Engineer: Which surface does the binder cover on this target, the Zn-dependent peptidase ImmA (M78 family) from Propionibacteriales? We start from a 79-residue minibinder.

Target: MAVAHPWRALRSLPGVRVEWSKDDALLQGADAWWYPDQDVILMDARAKQVVKRCALAHELAHRERRDVPCSGRAERRQELAADRWAARWLIGIEPLAEVLRWTSCEVEAATELWVTLHLLRVRLQHLDPAERRYLSRRLSTVP

Starting binder: SDDDDDDLSPEEQERIVAKAEAAVQKAVQRLMDAGDYEEFEDAMAAAIELFRRYRDRLSPKKRARFQRFLRDMLSWPPQ

A model of the two together, with the target as the first chain:
Amino acid sequence: MAVAHPWRALRSLPGVRVEWSKDDALLQGADAWWYPDQDVILMDARAKQVVKRCALAHELAHRERRDVPCSGRAERRQELAADRWAARWLIGIEPLAEVLRWTSCEVEAATELWVTLHLLRVRLQHLDPAERRYLSRRLSTVP
Amino acid sequence: SDDDDDDLSPEEQERIVAKAEAAVQKAVQRLMDAGDYEEFEDAMAAAIELFRRYRDRLSPKKRARFQRFLRDMLSWPPQ
């Protein structure tokens, strides 16, 4: 199973730019922001590599989904949908099954999958029925 | 037991791990020098795939070393 590669995906989108910032006023507590009008992703330059990777995937999800700015409940639904998209992209079902056979610790599993704990939890909460059956089979063969 | 694919010599195990570690370290240097996130992710993705492929064929010490190395690189740079 190939590991998802957000930075390579970004390279195939030549109109999209990443701009780095350490400015808390611009970042407003977020790891990244997607600005569709400029095709720009603003990203926290201070973030750890795993956070940068997951934040990039999340903002690319907004772009791939063609999300537009909104507020309130619509915004929360967009954010959840972007997280679900990013988690499915970054965490293949086979790597997930393999790691879960090694450990029941979510923090360790997230590290082994090269994702934040948040995205691992999103992945697990949104398994489709076929994936759930597959995981049940793979995990039930452990002595 | 009779084995086969499970019989990596210590030298083969070291070669697999050390090569992956060196590629990642070189990519870290280039990330620091030139901001090349794509090369860093290329090296990390390859190293993670090797770890998953060879996890059960590495000695416990080499597996722990490789796992620790990957974890450290995911958390890099510290601030």

Analyst: It covers the target's N-terminal region around H5, W7, R8 and R11, nearby W20, the stretch from Q49 to R53, and a patch including W102, T111, E112 and W114. The binder meets these with helices 3 and 4 and its tail. All structures and binding effects here, however believable, are computed rather than measured.

Engineer: What does R55K do in the binder's helix 3?

Analyst: It is predicted to be deleterious. Lysine keeps the charge and, like arginine, rests against target W102, while binder P77 leaves target Q49. Arginine's flat guanidinium may suit an aromatic ring better, but the contacts don't settle it.

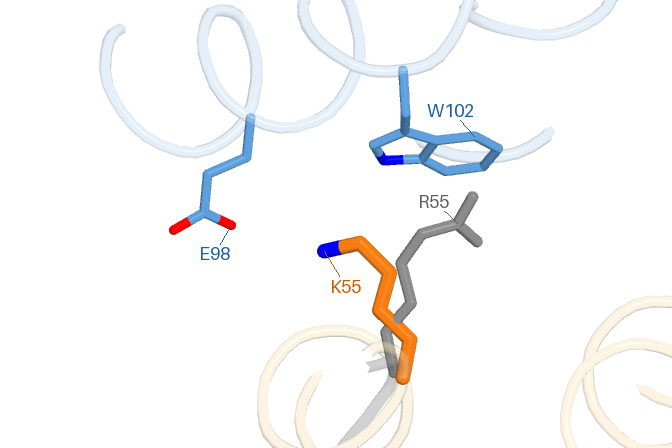
R55K near target E98 and W102, with the old side chain gray, the new one orange and target residues blue. Each close-up shows one of several predicted models, with close polar atoms joined by dashes; some don't hold up in repeat predictions, and the text doesn't count them.

Engineer: And E41R+R55M+R71K, across helices 3 and 4?

Analyst: That candidate comes out far behind in the prediction, with no reliable placement on the target. Binder E41 nestles among target H5, W7 and W114, hydrogen-bonds to the W7 backbone and pairs with target R53. Reversing its charge is a plausible cause, though the residues touching target W102 and T111 change too.

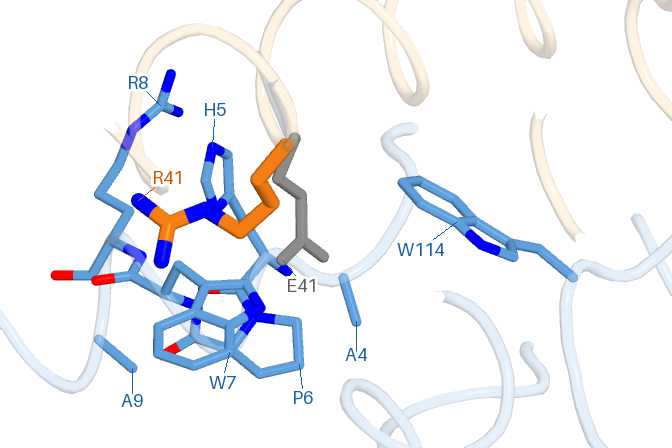
E41R overlaid on the earlier pose, with target H5, W7, R8 and W114.

Engineer: How about E49R+R55K+W76Y, in helix 3 and the tail?

Analyst: It is a poorer predicted binder. Binder E49 only grazes target V3, and arginine finds no lasting partner. K55 stays on target W102, but Y76 lacks the tryptophan's backbone hydrogen bond to target Q49. R55K is unfavorable alone, so the other replacements' share is unclear.

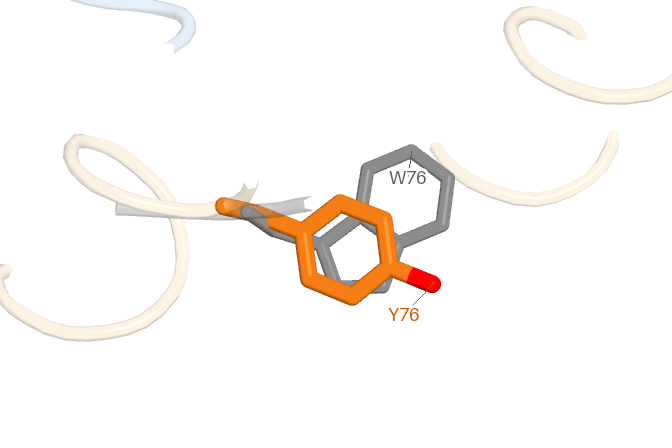
W76Y, with no target residue near enough to draw.

Engineer: What happens with E41A+M73E, in helices 3 and 4?

Analyst: It is predicted to be strongly deleterious, and its binding pose is uncertain. Alanine cannot supply the glutamate's hydrogen bond or salt bridge, whereas binder M73 merely brushes target Q49. Both candidates replacing E41 lose a dependable pose, which suggests an anchor, although neither isolates it.

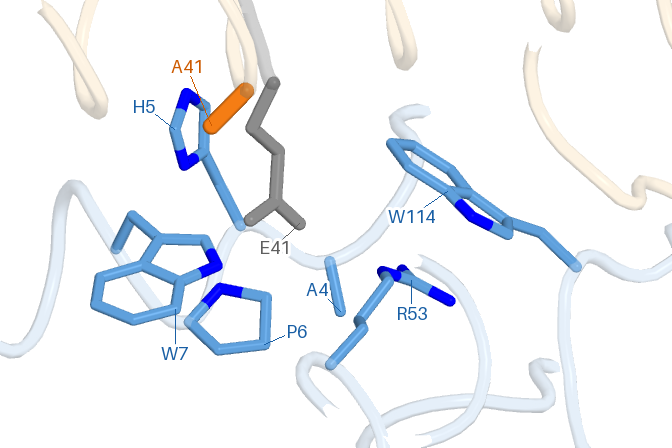
E41A overlaid on the earlier pose, with target H5, W7, R53 and W114.

Engineer: What about R55V alone?

Analyst: It comes out behind in the prediction. The short, branched valine loses contact with target W102. Since lysine reaches that ring and also falls behind, I infer that arginine offers more than length.

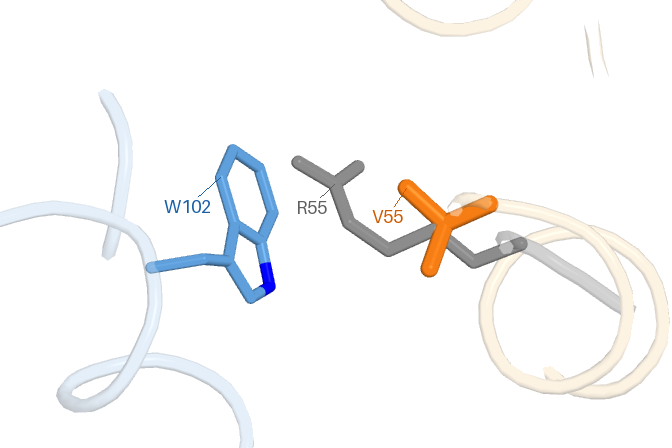
R55V beside target W102.

Engineer: And D42T+R52Q+R55K, all in helix 3?

Analyst: The combination is predicted to be deleterious. T42 trades aspartate's contacts with target H5 and salt bridge to R8 for a hydrogen bond to R8. Q52 gives up target P95 and the salt bridge to E98, while K55 gains one to target E112. The lost charge pairs may matter, but R55K again clouds the comparison.

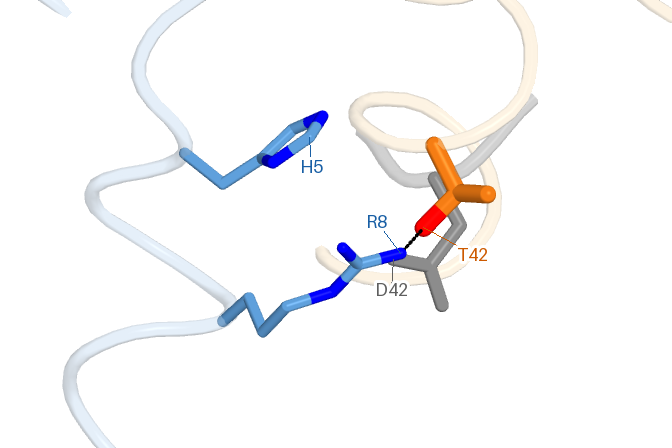
D42T with target H5 and R8.

Engineer: What does Q79D do at the binder's C-terminus?

Analyst: It is predicted to be neutral, so we keep the starting design. Glutamine skims target A45 and R46, whereas aspartate forms a salt bridge with target K48. A charge pair on a presumably mobile chain end may be worth little.

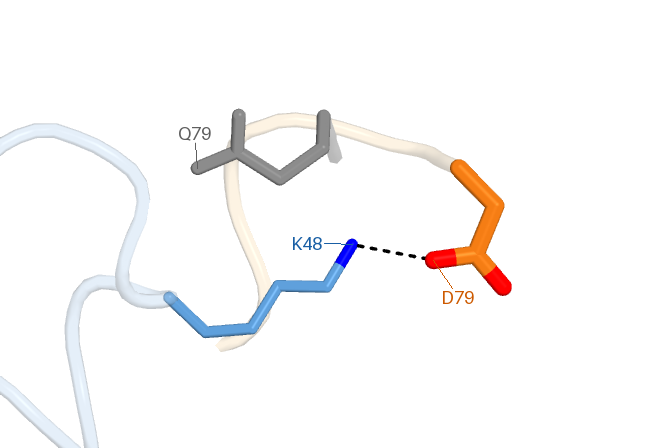
Q79D and target K48, with the old binder overlaid on the new pose.

Engineer: How does Y37H fare in helix 3?

Analyst: It is a better predicted binder and becomes the best design so far. Histidine keeps tyrosine's packing against target W7 and W20 but hydrogen-bonds to target Q49 instead of K52. Binder L31 also settles against Q49, and binder L74 against target V50. The smaller polar ring may let these surfaces fit more closely.

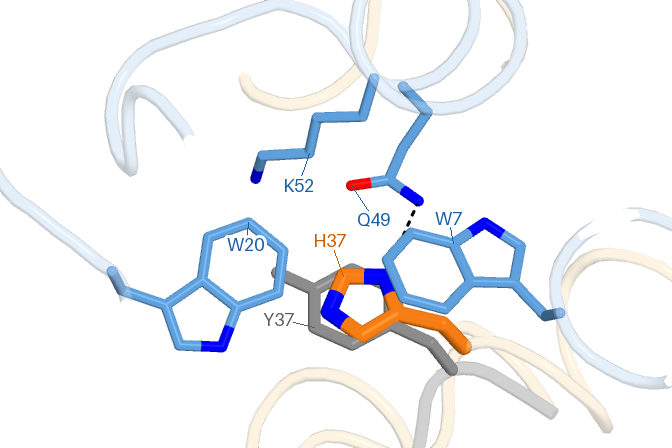
Y37H among target W7, W20, Q49 and K52.

Engineer: And H37V on that design?

Analyst: It is a much poorer predicted binder. Valine retains target W7 but loses W20 and the hydrogen bond to Q49, and binder L74 separates from target V50. The site appears to favor a ring with a polar group, which histidine and tyrosine both offer.

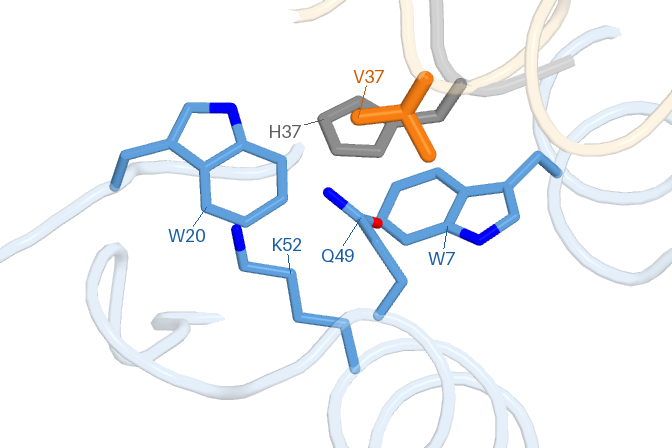
H37V among target W7, W20, Q49 and K52.

Engineer: What about L74E+P77L, in helix 4 and the tail?

Analyst: The pair comes out behind in the prediction. Binder L74 lies against target V50, T111 and W114, while glutamate shifts to target K48 and Q49. L77 touches Q49 but lacks proline's backbone hydrogen bond to K48, and binder W76 loses its own to Q49. Charging a largely nonpolar contact could be costly, as could freeing the tail from proline's constraint.

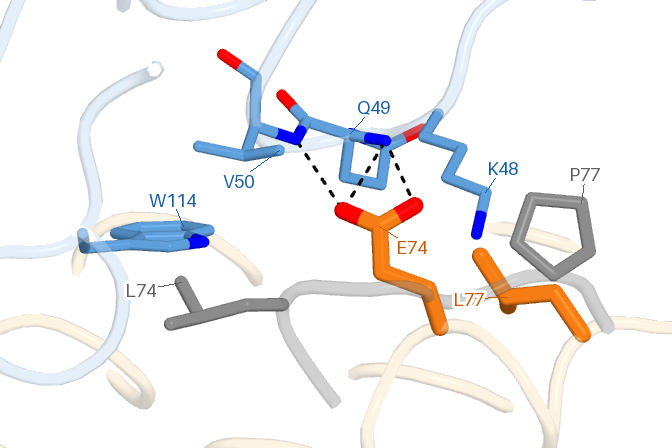
L74E+P77L with target K48, Q49, V50 and W114, the old binder overlaid on the new pose.

Engineer: And E38Q+D42E+Q79M, in helix 3 and at the C-terminus?

Analyst: It is predicted to be deleterious. Q38 hydrogen-bonds to target R11 but lacks glutamate's salt bridges to R8 and R11. E42 keeps the pairing with R8 while losing target H5, and M79 has no stable partner. Removing a negative charge beside arginines is a reasonable suspect, though it is not isolated.

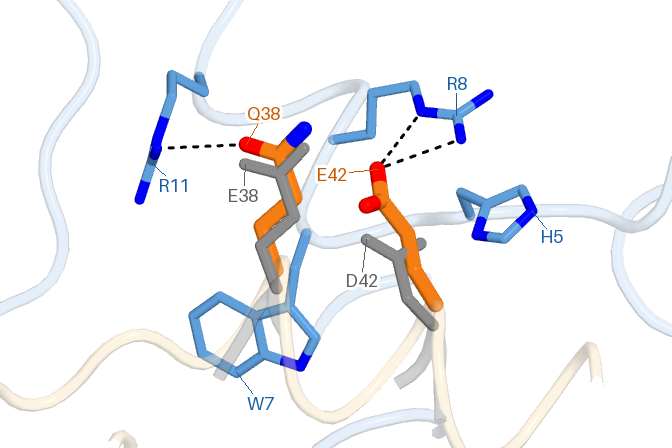
E38Q+D42E with target H5, W7, R8 and R11.

Engineer: What comes of I16L+S75N, in helices 2 and 4?

Analyst: It comes out ahead in the prediction and is now the best design so far. Position 16 has no persistent target contact either way, and N75 only grazes target K48, as serine does, and V50. Elsewhere, binder R55 pairs with target E108 and binder D56 meets target W102. The effect may be indirect, as the replaced residues' contacts don't explain it.

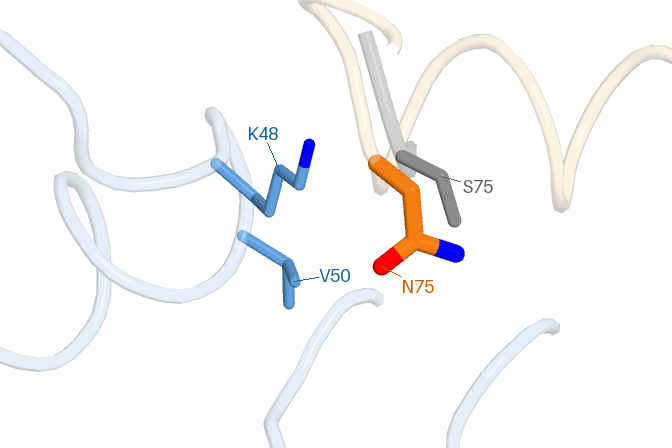
S75N near target K48 and V50.

Engineer: How about E38R+F51K in helix 3?

Analyst: It is a poorer predicted binder. R38 exchanges salt bridges with target R8 and R11 for a positive charge close to R11, which should repel. K51 turns phenylalanine's packing on target E112 into a salt bridge, but binder R55 loses its own to target E108 and E112. Either replacement could contribute.

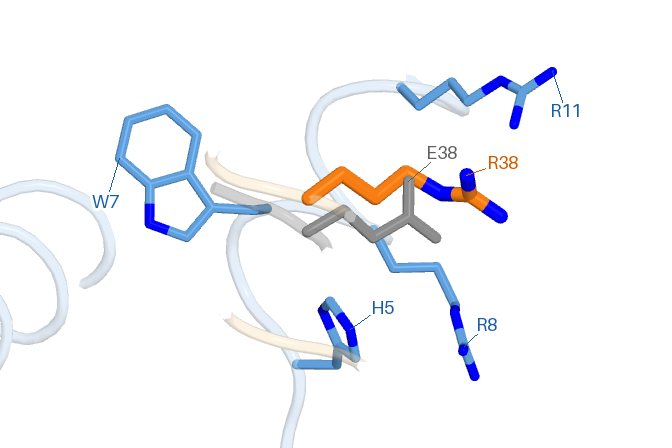
E38R with target H5, W7, R8 and R11.

Engineer: And R71H in helix 4?

Analyst: It comes out level in the prediction and is not carried forward. Arginine only skims target V107 and T111 here. Histidine rests on T111, while binder R55 loses its pairing with target E108, so small changes may cancel.

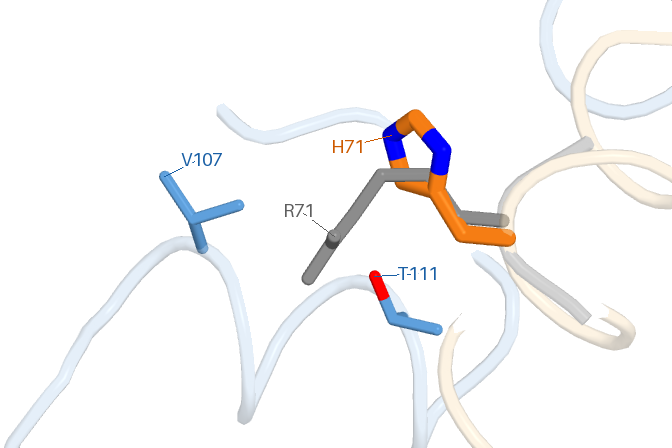
R71H near target V107 and T111.

Engineer: What does H37Y+E38N do?

Analyst: It is predicted to be deleterious. Tyrosine again hydrogen-bonds to target K52 instead of Q49, and binder L31 leaves Q49. N38 reaches the backbone of target R8 but cannot form glutamate's salt bridges, and binder E41 loses hydrogen bonds to target H5 and W7. This fits the earlier preference for histidine, with the missing charge perhaps adding to the cost.

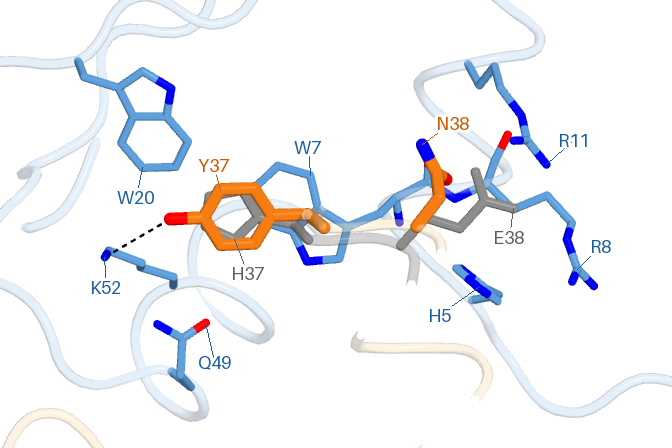
H37Y+E38N with target W7, R8, R11, W20, Q49 and K52.

Engineer: And D42E+R53E+A64R, in helices 3 and 4?

Analyst: It is predicted to be beneficial and becomes the best design so far. Like aspartate, E42 hydrogen-bonds to target H5 and pairs with R8. Binder E41 gains target P6 and the R8 backbone, though it loses its salt bridge to target R53. Binder positions 53 and 64 have no steady contact before or after. D42E also appears in an unfavorable candidate, so the credit stays with the combination.

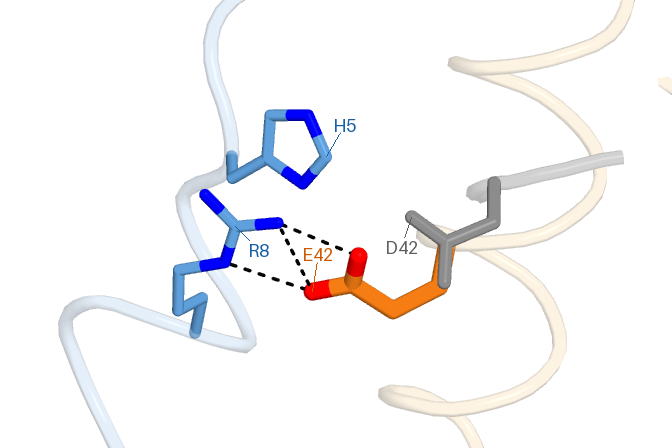
D42E with target H5 and R8.

Engineer: What about A45G+P60L+Q67L, in the same helices?

Analyst: It is predicted to be neutral and is set aside. L60 gains target W102, and L67 replaces a hydrogen bond to target E112 with packing across W102, E108, T111 and E112. Glycine loses most of alanine's contact with target V3 and H5, and binder L74 loses its backbone bond to target V50. Gains and losses may offset each other.

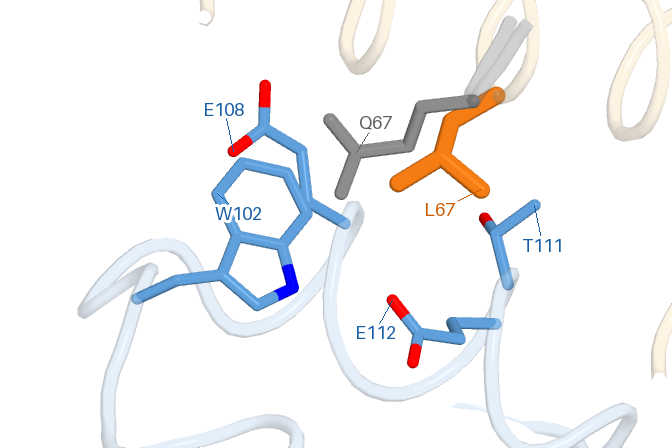
Q67L with target W102, E108, T111 and E112, the old binder overlaid on the new pose.

Engineer: And W76H in the tail?

Analyst: It comes out far behind in the prediction. The backbone hydrogen bond to target Q49 survives, but binder P77 leaves target K48 and binder E42 loses its hydrogen bond to target H5. Tryptophan's bulk may help position the tail, though its own target contacts don't explain so large a drop.

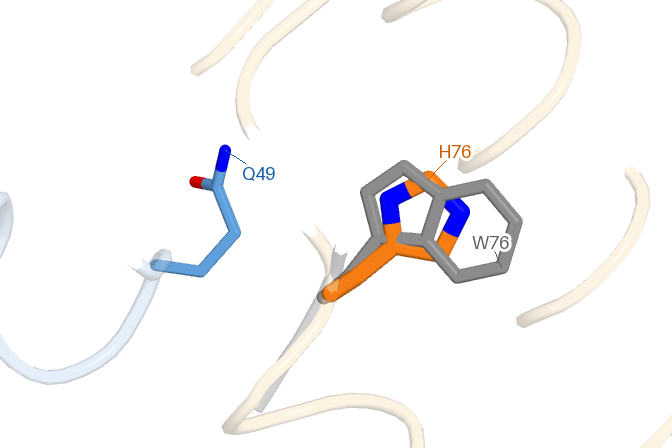
W76H beside target Q49.

Engineer: Which design is best overall?

Analyst: The one carrying I16L+Y37H+D42E+R53E+A64R+S75N. It is a far better predicted binder than the start, with a confidently modelled interface.

Final binder: SDDDDDDLSPEEQERLVAKAEAAVQKAVQRLMDAGDHEEFEEAMAAAIELFREYRDRLSPKKRRRFQRFLRDMLNWPPQ

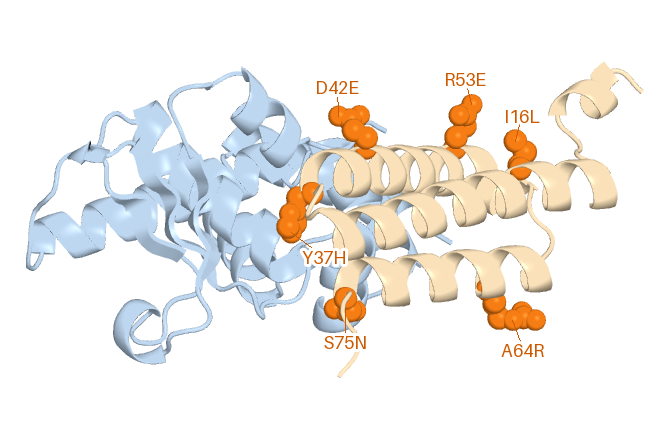
The final complex, with the target pale blue, the binder pale orange and side chains that differ from the start as orange spheres.

Engineer: So what does this target want from a binder?

Analyst: The predictions favor an acidic face on helix 3: E38 against target R11, E41 against the backbone of target W7 and R8, and an acid at 42 for target H5 and R8. They favor histidine at 37 against target W7 and W20, and arginine at 55 on target W102. Nonpolar M44, I48 and L74 cover target W114, while the backbones of L74, W76 and P77 bond to target V50, Q49 and K48.

They argue against valine at 37, lysine or valine at 55, and a smaller ring at 76. Removing or reversing the charge at 38 or 41, or charging 74, also looks unfavorable, though that evidence comes from combined replacements. An extra contact at 71 or 79 brings no predicted gain by itself.